Biochemist: The surface this binder covers is mostly helical, and it belongs to a pectinesterase inhibitor domain-containing protein from Solanum.

The target sequence is: MSLLKSGSANATATLEYLNQGNPKNASAESRASCFEGYRVASINLNHSIGQFKEKNIPEVAREVVVANGFISTCEEYQIEDATILSSYHYINDICQKVLKQIRNKLL

The starting 84-residue minibinder is: SEEERRRLRRFQFRAGRKVYKNMFDFYEETIEELEEKISSSSEDESEEEIEMLEQIIELFKKDIKELEESKKEFEEEKREFERE

How do they meet?

Structural biologist: The binder's first helix runs from around the target's Glu36, past Phe70 and Thr73, to Arg103 and Leu107, while its second helix touches Leu106. Every structure and outcome here is computed, not measured. Each step is compared with the incumbent, the best design so far.

Biochemist: True or false: Glu33Leu weakens predicted binding.

Structural biologist: False; it barely shifts, so the starting design stays. The binder's Glu33, in the first helix, forms a salt bridge with target Arg103. Leucine gives that up but still rests against Arg103 and Leu107, suggesting that this charge pair is dispensable.

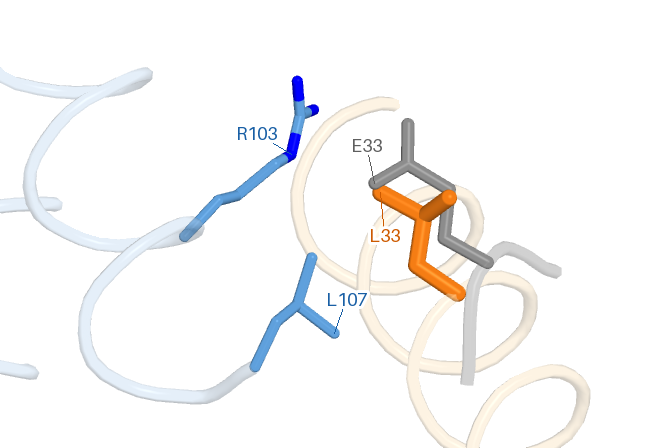
Glu33Leu beside target Arg103 and Leu107, with the old side chain gray, the new one orange and target residues blue. Dashes in these pictures mark polar contacts in a single prediction; some don't hold up in repeat predictions, and the text doesn't count them.

Biochemist: Will Phe11Leu let the binder engage the target more strongly?

Structural biologist: No, it is predicted to bind far less strongly, and the swap is dropped. The ring of the binder's Phe11 nestles among target Ser33, Glu36, Gly37, Phe70, Thr73 and Tyr77. Leucine finds no lasting contact, and the binder sits differently. Hydrophobicity alone seems insufficient where a broad, flat ring fits.

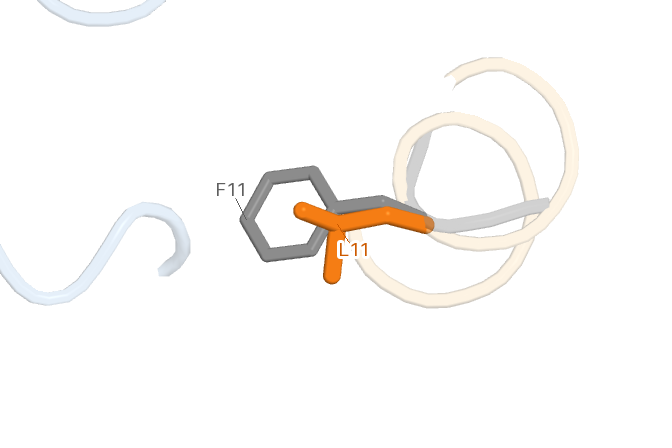
Phe11Leu, with the old binder overlaid on the new pose and no target residue close enough to draw.

Biochemist: Is Asn22Asp harmful or helpful?

Structural biologist: Neither, apparently, in the predictions, so it isn't kept. Both side chains only graze target Val65 and Asn68 from the first helix, which probably leaves the new charge little to affect.

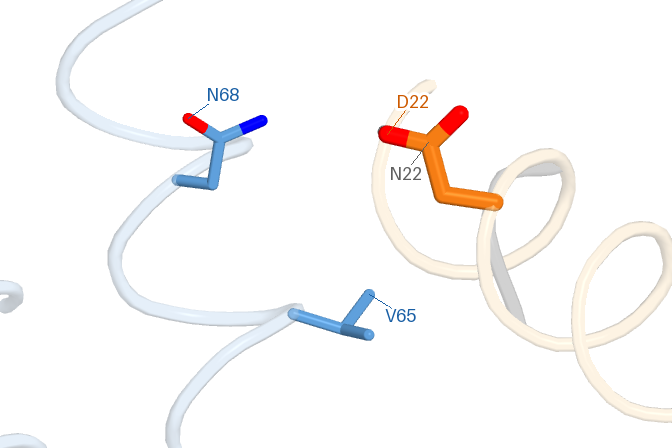
Asn22Asp near target Val65 and Asn68.

Biochemist: How does Lys18Arg with Met52Arg stack up against the incumbent?

Structural biologist: Ahead of it on predicted binding, and it takes over. At binder position 18, arginine keeps lysine's salt bridge to target Glu76, adds a hydrogen bond to Thr73 and reaches Gly69. In the second helix, Met52 has no stable partner, whereas Arg52 hydrogen-bonds to the backbone of target Leu106. Arginine's long reach and multiple donors suit both sites, but this step can't divide the credit.

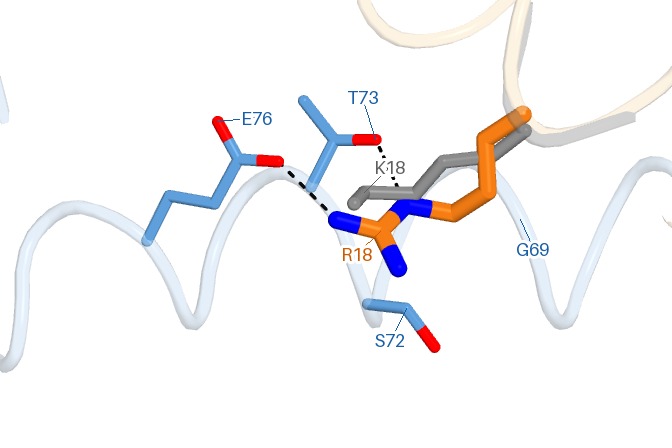
Lys18Arg with target Gly69, Ser72, Thr73 and Glu76.

Biochemist: Does the variant with Arg14Val and Arg52Glu gain or lose affinity?

Structural biologist: It loses a great deal of predicted affinity and is discarded. Valine at binder position 14 touches target Thr73 but can't replace arginine's salt bridge to Glu76 or hydrogen bond to Tyr77. Glutamate at 52 can't donate a hydrogen bond to the target's Leu106 backbone, and the binder's Phe26 and Thr30 also let go of target Arg103. Either swap, or both, could be responsible.

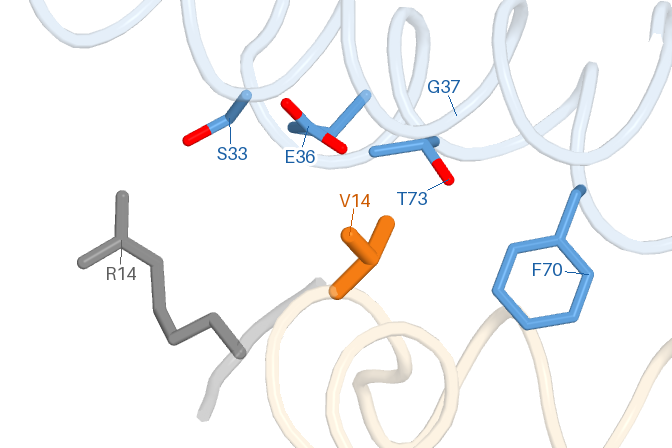
Arg14Val, with the old binder overlaid on the new pose and target Ser33, Glu36, Gly37, Phe70 and Thr73 drawn.

Biochemist: True or false: Arg7Ala with Arg10Ala makes a weaker binder.

Structural biologist: False; modelled binding hardly moves, and the incumbent stands. Early in the binder's first helix, alanine at 7 touches target Glu29 as arginine does, and position 10 has no regular partner either way. Neither arginine forms a salt bridge with the target, which may be why they can be spared.

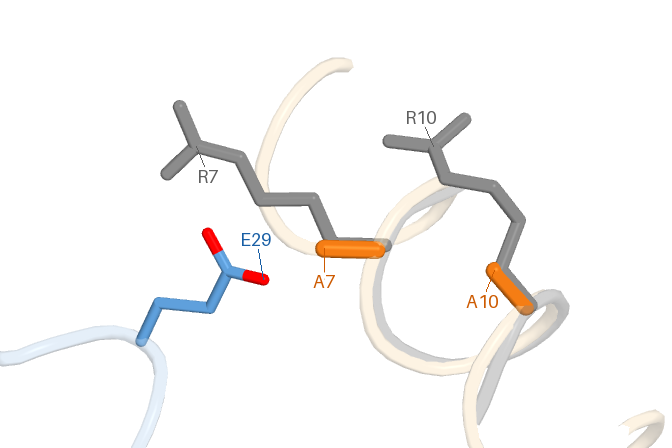
Arg7Ala and Arg10Ala, with target Glu29.

Biochemist: Will Phe11Ser with Phe26Tyr strengthen binding?

Structural biologist: No, the prediction is much weaker binding, so neither is kept. Serine at 11 merely brushes target Glu76 and Tyr77, and the binder's Leu8 and Gln12 lose target Glu36. Farther along the helix, tyrosine at 26 keeps target Leu99 and Arg103, trades Ala61 for Val65 and hydrogen-bonds to the Leu99 backbone. Given the leucine result, I suspect the missing ring at 11, though the tyrosine isn't tested alone.

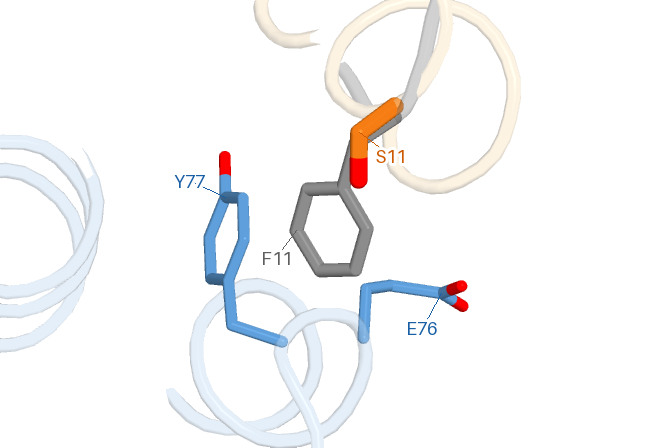
Phe11Ser near target Glu76 and Tyr77, with the old binder overlaid on the new pose.

Biochemist: Is Met23Thr with Phe26Met harmful or helpful?

Structural biologist: Very harmful, the predictions suggest, and the incumbent stays. The binder's Met23 lies against target Arg62 and Val65, while the shorter threonine only skims Val65 and Gly69. Methionine at 26 keeps target Leu99 but leaves Ala61 and Arg103 for Val65, Asn68 and Cys95. The binder shifts, and its Thr30 loses a hydrogen bond to target Arg103. Reduced bulk mid-helix may unseat it, but the swaps can't be separated.

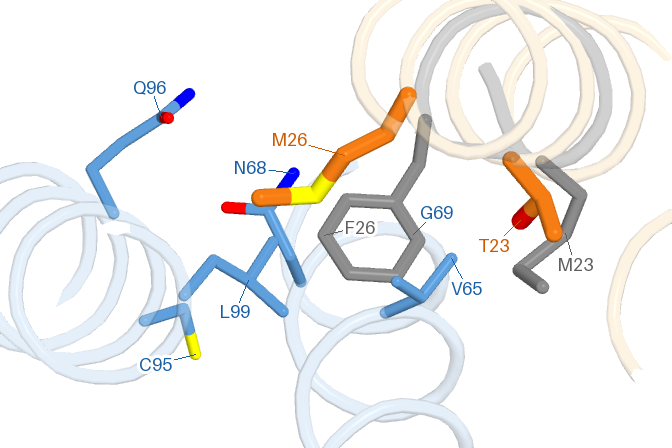
Met23Thr and Phe26Met, with the old binder overlaid on the new pose and target Val65, Asn68, Gly69, Cys95, Gln96 and Leu99 drawn.

Biochemist: How does Phe11Tyr compare with the incumbent?

Structural biologist: Roughly level in computed binding, so phenylalanine remains. Tyrosine preserves the ring's contacts and adds hydrogen bonds to the backbone of target Phe70 and Cys74. The ring seems to be what counts, and the new bonds may only repay the cost of taking the hydroxyl out of water.

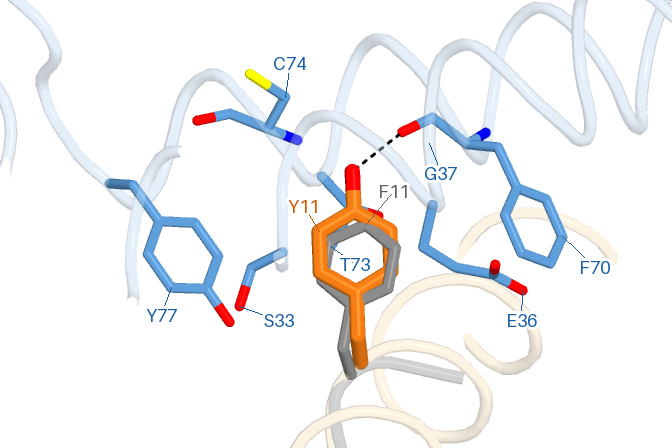
Phe11Tyr among target Ser33, Glu36, Gly37, Phe70, Thr73, Cys74 and Tyr77.

Biochemist: Does Glu3Lys gain or lose affinity?

Structural biologist: Neither; predicted affinity is conserved, and the swap isn't adopted. Position 3, at the start of the binder's first helix, has no consistent target contact with either charge.

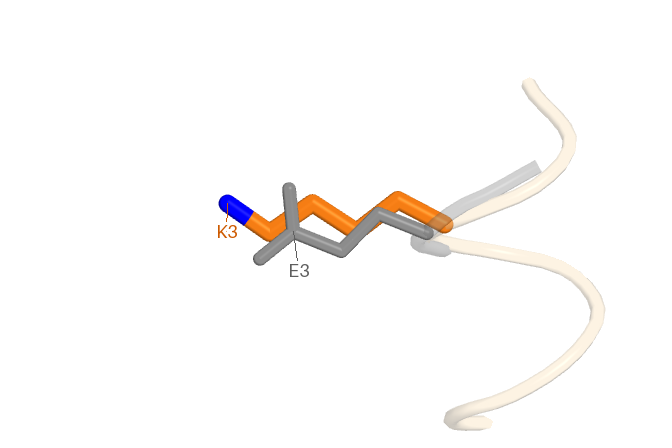
Glu3Lys, with no target residue close enough to draw.

Biochemist: True or false: Ala15Arg with Ile56Glu weakens binding.

Structural biologist: True, it is predicted to be far weaker, and the pair is rejected. The binder's small Ala15 tucks against target Phe70 and Thr73, and its second-helix Ile56 against target Leu106. The variant has no reliable modelled pose, so its contacts are unknown. Arginine could crowd the first site, and glutamate could put a charge against the leucine at the second.

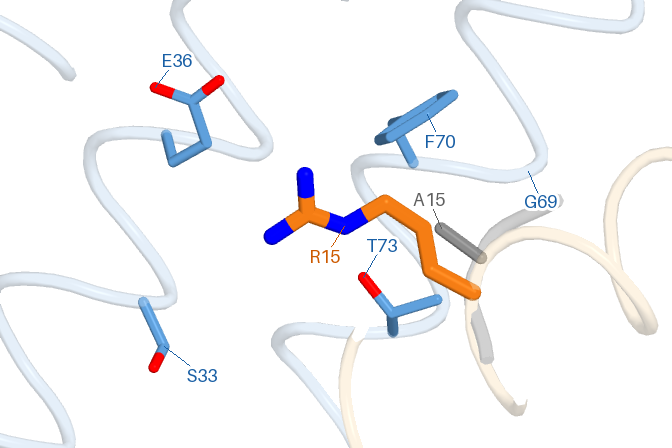
Ala15Arg, with target Ser33, Glu36, Gly69, Phe70 and Thr73.

Biochemist: Will Glu33Leu, now alongside Arg18 and Arg52, make the binder engage more strongly?

Structural biologist: No, about as strongly in the model, so glutamate stays. Leucine again gives up the salt bridge to target Arg103 while lying against it and Leu107. Nonpolar contact may make up for the lost charge pair.

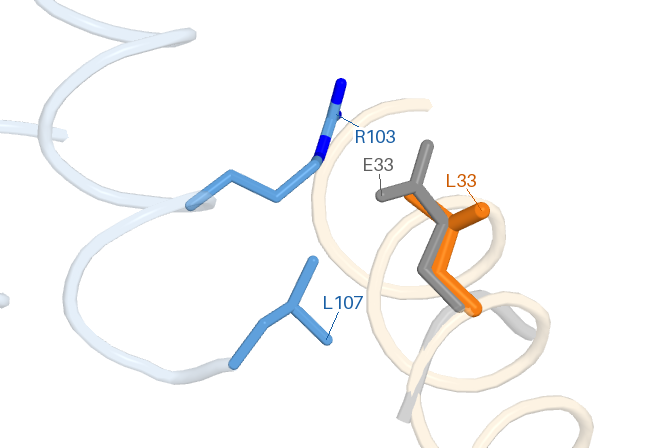
Glu33Leu with target Arg103 and Leu107.

Biochemist: Is the reversal Arg18Lys harmful or helpful?

Structural biologist: Neither, apparently; predicted binding holds, and the incumbent keeps Arg18. Lysine loses the hydrogen bond to target Thr73 but retains the Glu76 salt bridge. Since this variant differs from the start only by Met52Arg, that swap probably accounts for most of the earlier gain.

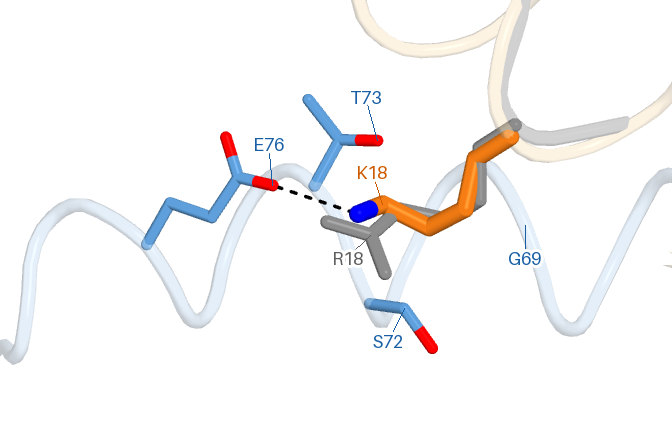
Arg18Lys with target Gly69, Ser72, Thr73 and Glu76.

Biochemist: How does Glu68Lys stack up?

Structural biologist: About even on predicted binding, and it isn't carried forward. Neither side chain at this position in the binder's second helix engages the target, so the charge reversal seems to go unnoticed.

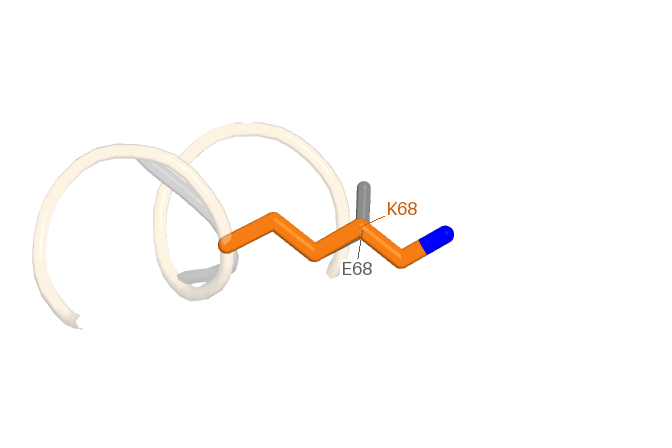
Glu68Lys, with no target residue near enough to show.

Biochemist: Does Phe26Trp gain or lose affinity?

Structural biologist: It gains predicted affinity and becomes the incumbent. Like phenylalanine, the binder's Trp26 contacts target Ala61 and Leu99. It also reaches Ile102, and a backbone hydrogen bond replaces the packing against Arg103. Elsewhere, the binder's Tyr27 gains a hydrogen bond and its Asp63 a salt bridge, both to target Arg62, while binder Phe60 meets target Pro58. The larger ring plausibly fills this hydrophobic patch better and helps seat both helices.

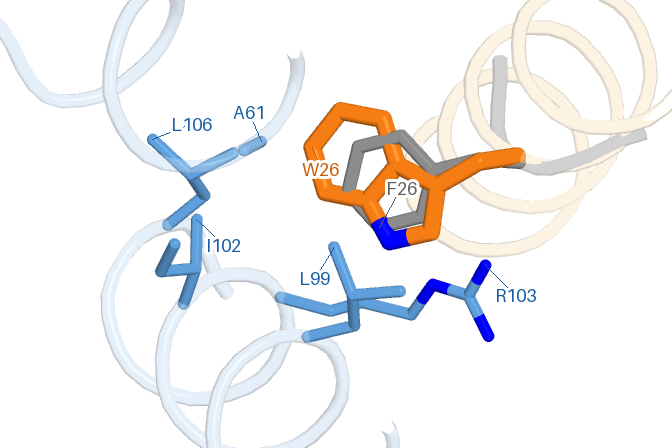
Phe26Trp with target Ala61, Leu99, Ile102, Arg103 and Leu106.

Biochemist: True or false: Arg14Phe with Asp63Glu makes a weaker binder.

Structural biologist: True, it is computed to be weaker, so both swaps are dropped. Phenylalanine at binder position 14 forfeits the salt bridge to target Glu76 and scarcely reaches Thr73. The longer glutamate at 63 rests on target Pro58 instead of pairing with Arg62, and the binder's Tyr27 loses its bond to that arginine too. Either broken charge pair could contribute.

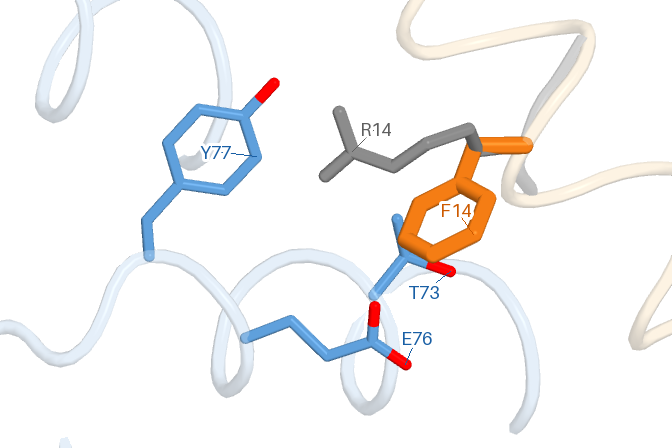
Arg14Phe near target Thr73, Glu76 and Tyr77.

Biochemist: Which design comes out best overall?

Structural biologist: The one carrying Lys18Arg, Met52Arg and Phe26Trp. It is predicted to bind better than the start, with a confidently modelled interface.

Its sequence is: SEEERRRLRRFQFRAGRRVYKNMFDWYEETIEELEEKISSSSEDESEEEIERLEQIIELFKKDIKELEESKKEFEEEKREFERE

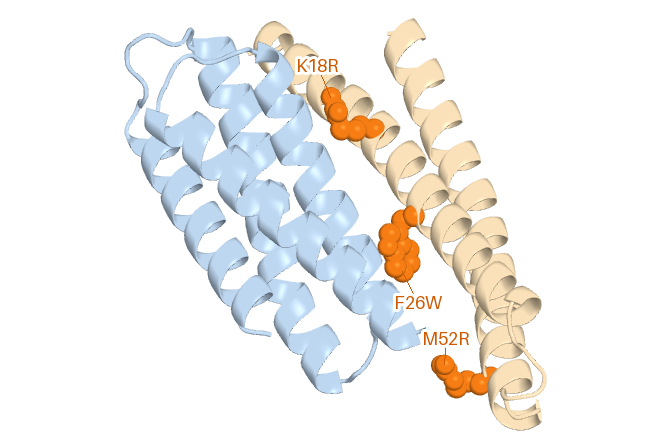
The whole final complex, with the target pale blue, the binder pale orange and side chains that differ from the start as orange spheres.

Biochemist: So what does this target want from a binder?

Structural biologist: The predictions favor two aromatic anchors on the binder's first helix: phenylalanine or tyrosine at 11, against target Phe70 and Tyr77, and tryptophan at 26, against target Leu99 and Ile102. They also favor arginine at binder position 52, bonding to the backbone of target Leu106 and Leu107, while either arginine or lysine at 18 can pair with target Glu76.

Less certainly, since the evidence comes from paired swaps, they favor keeping the binder's Arg14 and Asp63 for their salt bridges, Ala15 small, and Met23 and Ile56 hydrophobic. Binder positions 3, 7, 10, 22, 33 and 68 tolerate the swaps tried. The clearest thing to avoid is losing the ring at 11, and the predictions also caution against less bulk at 23 and 26 or new charges at the snug nonpolar contacts of 15 and 56.